# Fitting a nanobody to proteasome assembly chaperone 3

How does a binder grip a surface that is part oily and part charged? On proteasome assembly chaperone 3 from a flowering plant, this site mixes nonpolar and charged side chains along helices, beside a strand and an acidic loop. Covering nonpolar groups is generally favorable, but polar groups stripped of water need new partners.

Target sequence: MESLDANFPVRHRKVSLETKGNKTEIVICSYEDHILVIATQIGAMGTILHARKEEGMSVEPTFSVSVIFGKRDEPMMIATARRLIDHISSYVPSKTLVLSLGLKDHSSETLKEIVAAVIENRLW

Starting nanobody sequence: QLQLVESGGGLVQAGGSMRLSCAASGTISDYEVGWHRQAPGKQRELVAKILYEWITYDDSVKGRFTISRDNTKNTVYLQMNSLKVEDTAVYYCAAWNYAGSALRYWGQGTQVTVSS

Computed backbone of the complex, before any changes:
Amino acid sequence: MESLDANFPVRHRKVSLETKGNKTEIVICSYEDHILVIATQIGAMGTILHARKEEGMSVEPTFSVSVIFGKRDEPMMIATARRLIDHISSYVPSKTLVLSLGLKDHSSETLKEIVAAVIENRLW
Amino acid sequence: QLQLVESGGGLVQAGGSMRLSCAASGTISDYEVGWHRQAPGKQRELVAKILYEWITYDDSVKGRFTISRDNTKNTVYLQMNSLKVEDTAVYYCAAWNYAGSALRYWGQGTQVTVSS
């Protein structure tokens, strides 16, 4: 008995995929000022990254990516956040990205499939 | 400071092909590198960019242009096929550090002219 609030204020989408024998659970949530993407193979948060489009007068967009929590020496995780915010900002320029990657497998193949799944199931 | 030098531009007939090269003065394997173009009286626009295995094309060139990189030569290429008069522009190579608020580096540009 729970009248679950089926109209949670957060739009979300869940996706499961398998790469190199590892199951990845992906959750995408859309908030007013940011998109949350969680991709986990082990139920842990792992590395948490924040990305945003920088405001400026330049015609060419620039982006800021920072590691909020976790290893800072993983270039492909930073590149993953960069790729996603680039895509998100082309549709909704004012939203930032919070990306949580709890992965056993940090290979470029896995990260590319996560990005593709997020884009295919976008909430923007 | 990373320096970028474009080459390969010139005059070509519509329907023809051309390859542009962007040679970097240093290692570019961890940079996002792209080609932009600017036609007379228009704003500079993205044509194609590459970061590791992620490639993005502007819709106007998809299927006709191919971006690639050779990290051993610190060079990025733009293969342009089925050229149209509308592709006439100065083509610029640009590179970004993909972490943080990186400075953008630009080449001086190479002219591509497509005649009908």

Each chain is numbered sequentially, without an antibody numbering scheme. All structures and effects here come from a predictive model, and no binding has been measured. Every swap is made in the binder, on the running best.

## 1. Tyr98→Ile

What happens when a CDR3 ring becomes a branched hydrocarbon? Tyr98→Ile is predicted to be beneficial and is carried forward. Tyrosine rests against target Pro75, Ile78 and Ala79, while isoleucine reaches only the latter two. The contacts alone do not explain the gain, though an aliphatic shape may suit this nonpolar patch better.

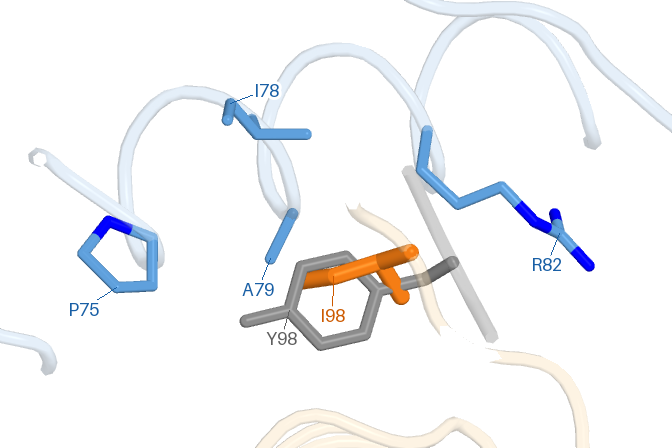
Tyr98→Ile, with the old side chain gray, the new one orange, and target Pro75, Ile78, Ala79 and Arg82 blue. The close-ups each come from a single predicted structure, whose polar contacts are dashed; the text goes by what most predictions agree on, which may be fewer bonds.

## 2. Trp54→Gln

Can an amide stand in for an indole in CDR2? Trp54→Gln is predicted to destabilize the complex greatly and is dropped. Tryptophan lies across target Ala79, Thr80, Arg83, Lys112 and Val115. With glutamine the model finds no reliable arrangement, plausibly because a flexible polar chain cannot cover that helical surface.

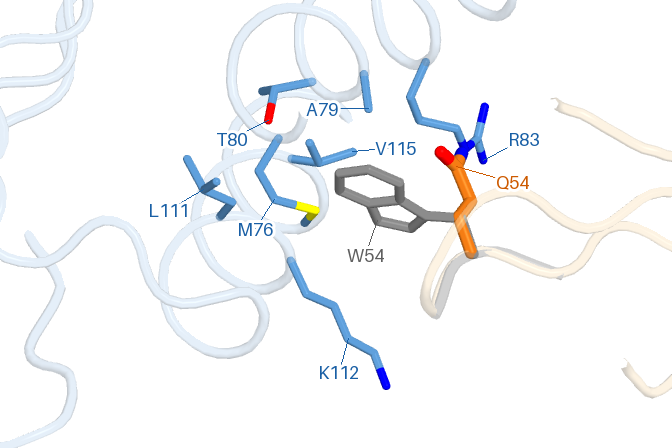
Trp54→Gln laid onto the earlier pose, near target Ala79, Thr80, Arg83, Lys112 and Val115.

## 3. Gly100→Asn

What does adding a side chain do in CDR3? With Gly100→Asn the nanobody is more likely to bind, by the model, and becomes the running best. Glycine grazes target Phe63 and Ser64, and asparagine only Phe63. Nearby, however, binder Ala99 and Ser101 gain backbone hydrogen bonds with target Val65 and Phe63. Binder Ile98 also reaches target Pro75, although binder Trp96 leaves target Arg82. Asparagine may favor a loop shape that pairs with the strand.

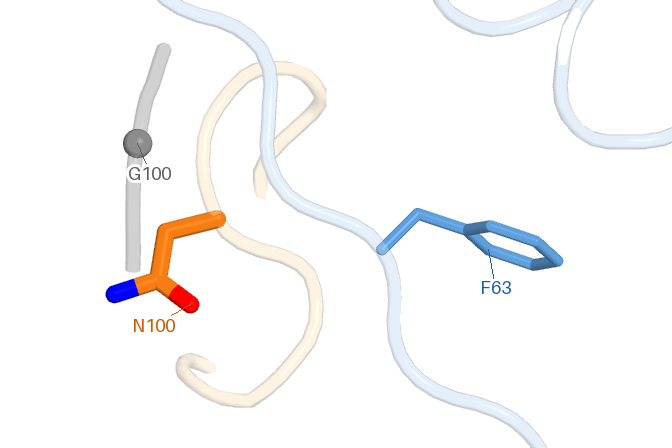
Gly100→Asn beside target Phe63.

## 4. Tyr52→Glu + Ser101→Trp + Arg104→Asn

What if charge and bulk change together? This combination is predicted to be strongly deleterious and is set aside. Beforehand, binder Tyr52 covers target Met76 and Ala79, Ser101 bonds to the target's Phe63 backbone, and Arg104 bonds to target Ser58 and Glu60. Afterward the binder cannot be placed with confidence, and no single swap can be blamed.

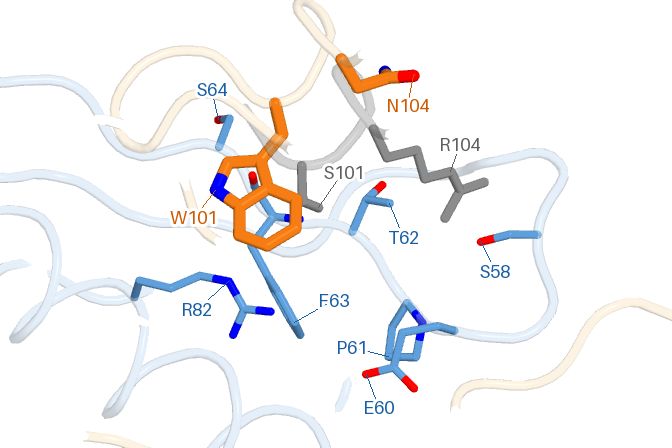
Ser101→Trp + Arg104→Asn near target Ser58, Glu60, Thr62 and Phe63.

## 5. Trp54→Thr

Would a compact, branched residue serve at position 54? Trp54→Thr makes binding far less likely, by the model, so tryptophan stays. Its ring spans target Ala79, Thr80, Arg83, Leu111, Lys112 and Val115, whereas threonine yields no dependable complex. It is probably too short to bridge these residues.

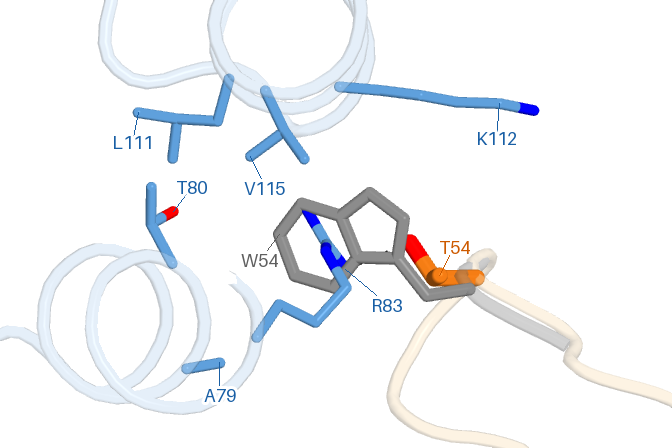
Trp54→Thr among target Ala79, Thr80, Arg83, Leu111, Lys112 and Val115.

## 6. Tyr52→Gly + Asn100→Asp + Ala102→Val

How does removing a CDR2 ring combine with two modest CDR3 changes? The set is predicted to destabilize the complex and is not kept. Binder Gly52 only brushes target Met76, where tyrosine covers both Met76 and Ala79. Position 100 still grazes target Phe63, and position 102 still meets target Thr62. Lost nonpolar cover may be the cost, despite new contacts from binder Leu51 and Glu53, but the swaps are not separated.

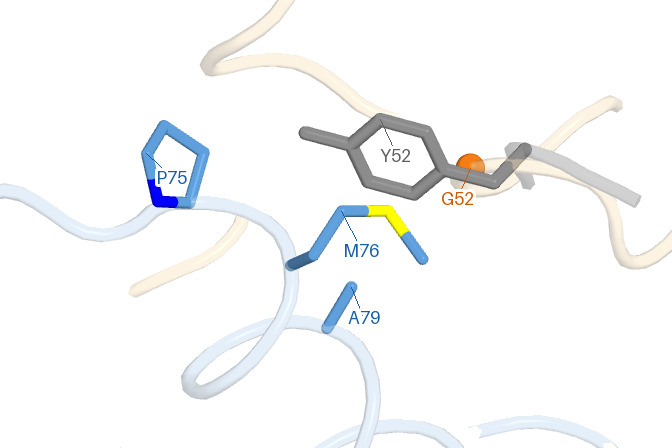
Tyr52→Gly facing target Pro75, Met76 and Ala79.

## 7. Tyr52→Gln + Trp54→Tyr + Asn100→Leu

Suppose both CDR2 rings are replaced, along with position 100: what follows? The predicted effect is neutral, and the running best stands. Binder Gln52 keeps target Met76 and Ala79 and adds Pro75. Binder Tyr54 retains most of tryptophan's footprint, trading target Leu111 for Met76 and hydrogen bonding to Thr80, while Leu100 only skims the target. A smaller ring seems acceptable at position 54, at least in this company.

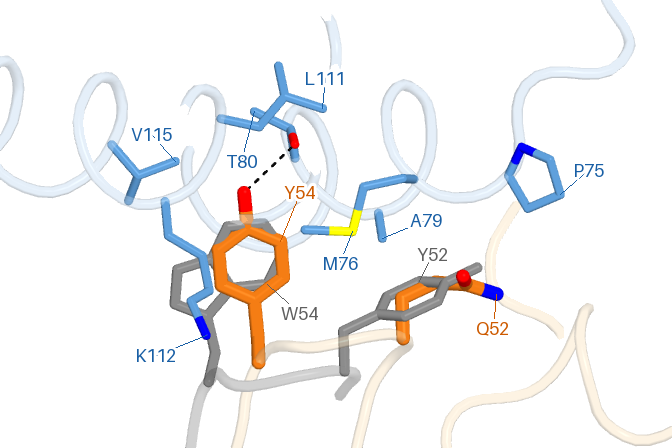
Tyr52→Gln + Trp54→Tyr near target Pro75, Met76, Ala79 and Thr80.

## 8. Trp54→Lys + Ala99→Ile

What about a long cation in CDR2 and more bulk in CDR3? The pair is predicted to be highly deleterious and is discarded. No trustworthy structure replaces the one in which tryptophan covers the helices and binder Ala99 pairs with target Val65. Lysine may be repelled by target Arg83 and Lys112, though isoleucine could also disturb the loop.

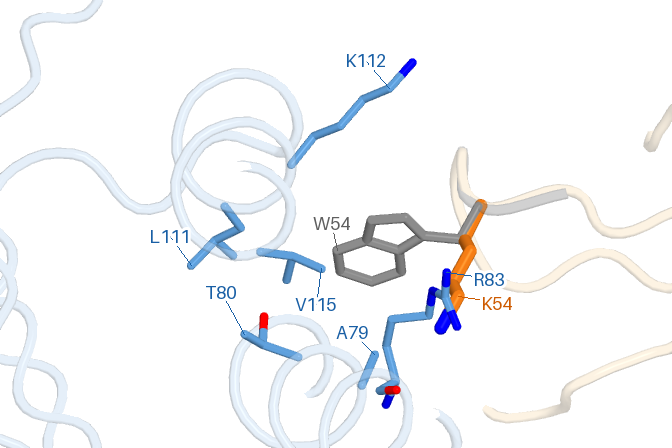
Trp54→Lys laid onto the earlier pose, near target Thr80, Arg83 and Lys112.

## 9. Ser101→Phe

Is an aromatic side chain useful beside the target's strand? By the model, Ser101→Phe leaves the nanobody much less likely to bind, and serine is retained. Phenylalanine leans on target Glu54 and Ser64, but serine's hydrogen bonds to the target's Phe63 backbone vanish, as does the bond from binder Ala99 to target Val65. The new packing apparently cannot repay the lost strand pairing.

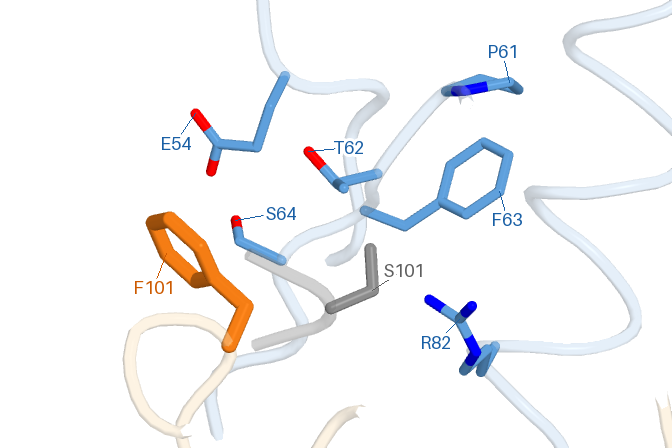
Ser101→Phe near target Glu54, Thr62, Phe63 and Ser64.

## 10. Tyr52→Val + Trp54→Phe

How do two smaller hydrocarbon side chains fare in CDR2? Together they are predicted to stabilize the complex, giving a new running best. Valine adds target Pro75 to Met76 and Ala79, and phenylalanine keeps most of tryptophan's partners, exchanging target Leu111 for Met76. Between them, binder Glu53 gains contact with target Met76 and Ser108, and its backbone bonds to target Lys112. The whole loop may sit better, though neither swap can take the credit alone.

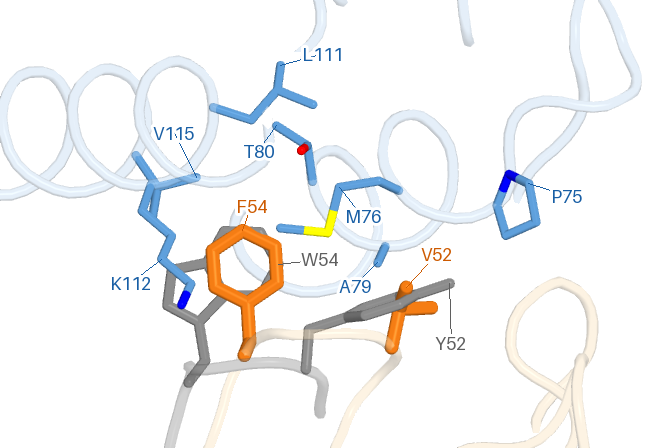
Tyr52→Val + Trp54→Phe against target Pro75, Met76, Ala79, Lys112 and Val115.

## 11. Phe54→Tyr + Ile98→Leu + Arg104→Gln

What comes of adding a hydroxyl, moving a branch and removing a charge? The trio is predicted to be beneficial, and all three swaps carry forward. Binder Tyr54 keeps phenylalanine's contacts and hydrogen bonds to target Thr80. Binder Leu98 adds target Ala79 to Pro75 and Ile78, and the backbones of binder residues 97 and 98 now bond to target Arg82. Glutamine gives up arginine's salt bridge with target Glu60, which gains a hydrogen bond from binder His36. The gains seem collectively to outweigh that loss.

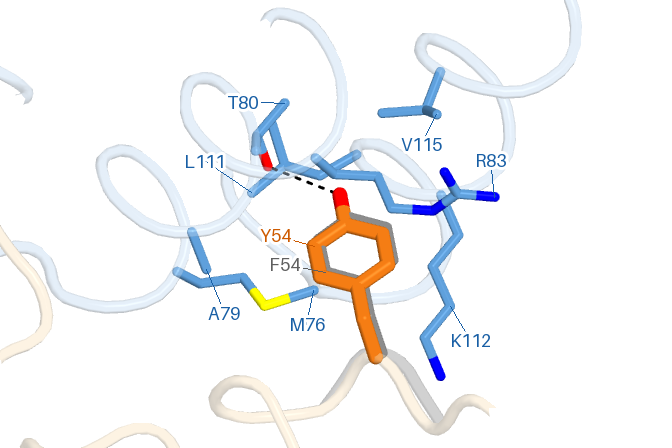
Phe54→Tyr among target Met76, Ala79, Thr80, Arg83, Lys112 and Val115.

## 12. Val52→Thr

Does it matter if one methyl becomes a hydroxyl? Val52→Thr is predicted to destabilize the complex severely, so valine remains. Threonine holds target Ala79 but loses Pro75 and Met76. Since the shapes are similar, the likely problem is a hydroxyl held against nonpolar atoms. The longer glutamine in design 7 may have room to turn its polar end away.

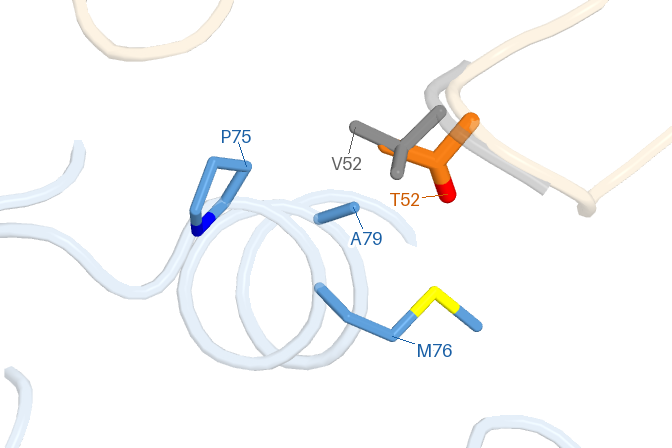
Val52→Thr facing target Pro75, Met76 and Ala79.

## 13. Asn97→Tyr + Leu98→Asn

Can neighboring CDR3 positions exchange their polar and bulky characters? This design is less likely to bind, by the model, and is left behind. Both backbone bonds to target Arg82 survive, but binder Asn98 loses leucine's contacts with target Pro75, Ile78 and Ala79, and tyrosine adds none. Uncovering that patch is the probable cost.

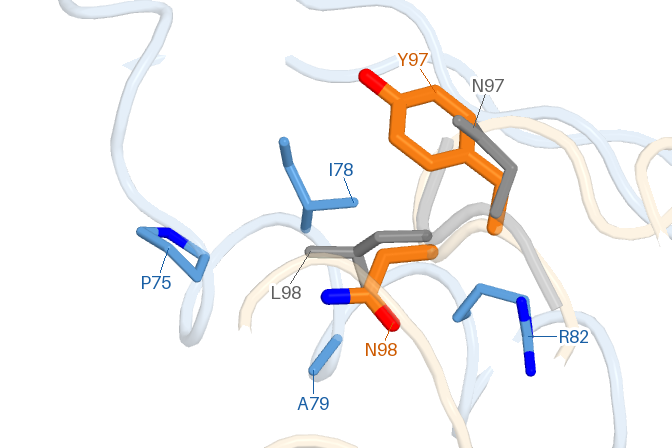
Asn97→Tyr + Leu98→Asn near target Pro75, Ile78, Ala79 and Arg82.

## 14. Val52→Tyr + Leu98→Tyr + Ala99→Gly

What if two original tyrosines return, accompanied by a glycine? The predicted effect is strongly deleterious, and the running best is unchanged. Positions 52 and 99 keep their partners, but position 98 loses target Ala79 and its bond to Arg82. Binder Glu53 and Asn97 also lose their backbone bonds to the target. The rings may displace both loops, and glycine may loosen CDR3.

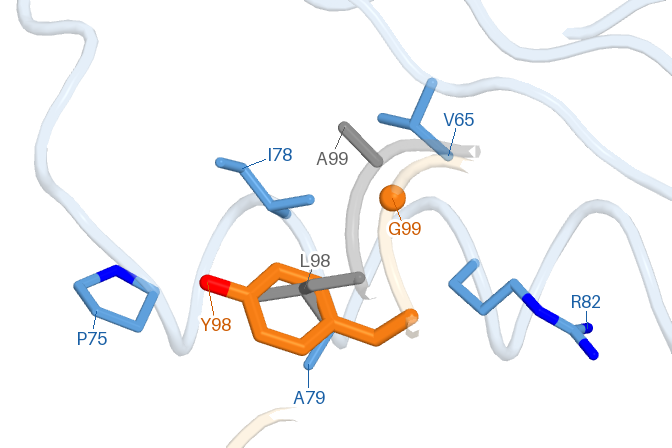
Leu98→Tyr + Ala99→Gly near target Val65, Pro75, Ile78, Ala79 and Arg82.

## 15. Glu32→Asp + Glu53→His + Tyr54→Pro

How does a shorter CDR1 acid combine with histidine and proline in CDR2? The model rates binding as far less likely, and the swaps are rejected. In the running best, binder Glu32 forms a salt bridge with target Arg82, Glu53 bonds to target Ser108, and Tyr54 covers the target's helices. The variant has no convincing placement. Losing the ring could suffice, judging from designs 2 and 5, but all three swaps may contribute.

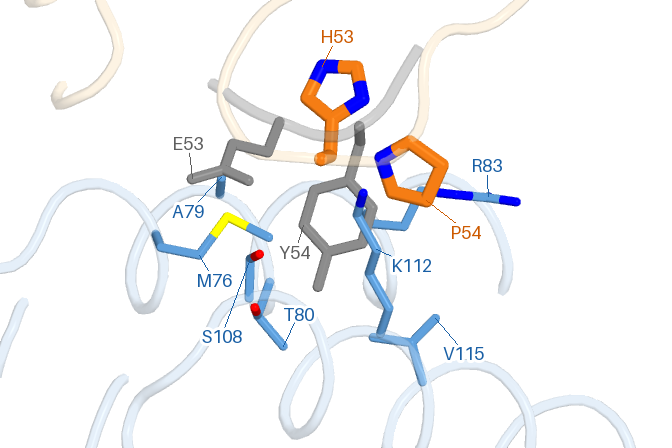
Glu53→His + Tyr54→Pro laid onto the earlier pose, near target Met76, Thr80, Ser108 and Lys112.

## 16. Glu32→Lys + Asn100→Gln

What happens when a charge is reversed and an amide lengthened? The pair is predicted to destabilize the complex greatly and is not adopted. Binder Glu32 pairs with target Arg82, while binder Asn100 only brushes target Phe63 and Ser64. After the swaps, the model cannot settle on a bound arrangement. Repulsion between lysine and arginine is a reasonable explanation, although the reversal is not tested alone.

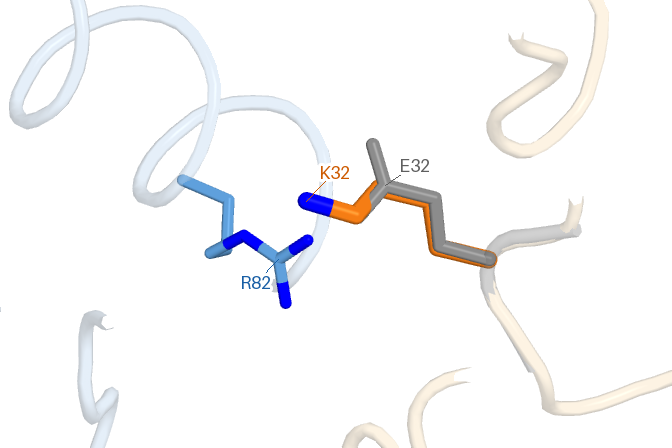
Glu32→Lys laid onto the earlier pose, beside target Arg82.

## What this target wants

The overall best is design 11, which has a confidently modelled interface and is predicted to be far more likely to bind than the start. It carries Tyr52→Val + Trp54→Tyr + Tyr98→Leu + Gly100→Asn + Arg104→Gln.

Final sequence: QLQLVESGGGLVQAGGSMRLSCAASGTISDYEVGWHRQAPGKQRELVAKILVEYITYDDSVKGRFTISRDNTKNTVYLQMNSLKVEDTAVYYCAAWNLANSALQYWGQGTQVTVSS

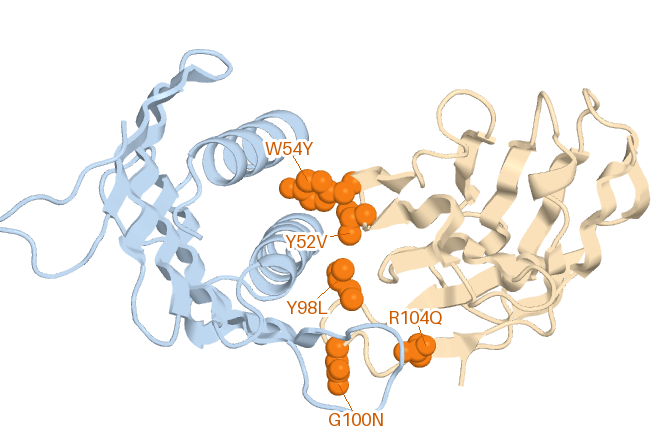
The final complex, with the target pale blue, the binder pale orange, and side chains that differ from the start as orange spheres.

On the helices, the predictions favor an aromatic ring at binder position 54. Tryptophan, phenylalanine and tyrosine all serve, and tyrosine also bonds to target Thr80. They favor moderate aliphatic side chains, valine at 52 and leucine at 98, over the patch formed by target Pro75, Met76, Ile78 and Ala79.

Along the strand, they favor a CDR3 with Ala99, Asn100 and Ser101, whose backbone pairs with target Val65 and Phe63. Complementary charges complete the modelled interface: binder Glu32 meets target Arg82, and binder Lys49, never varied here, meets target Asp86. The salt bridge from binder position 104 appears dispensable.

The predictions argue most directly against losing the ring at 54, placing threonine at 52, or putting a bulky ring at 101. Combined swaps also suggest avoiding asparagine or tyrosine at 98 and a positive charge at 32.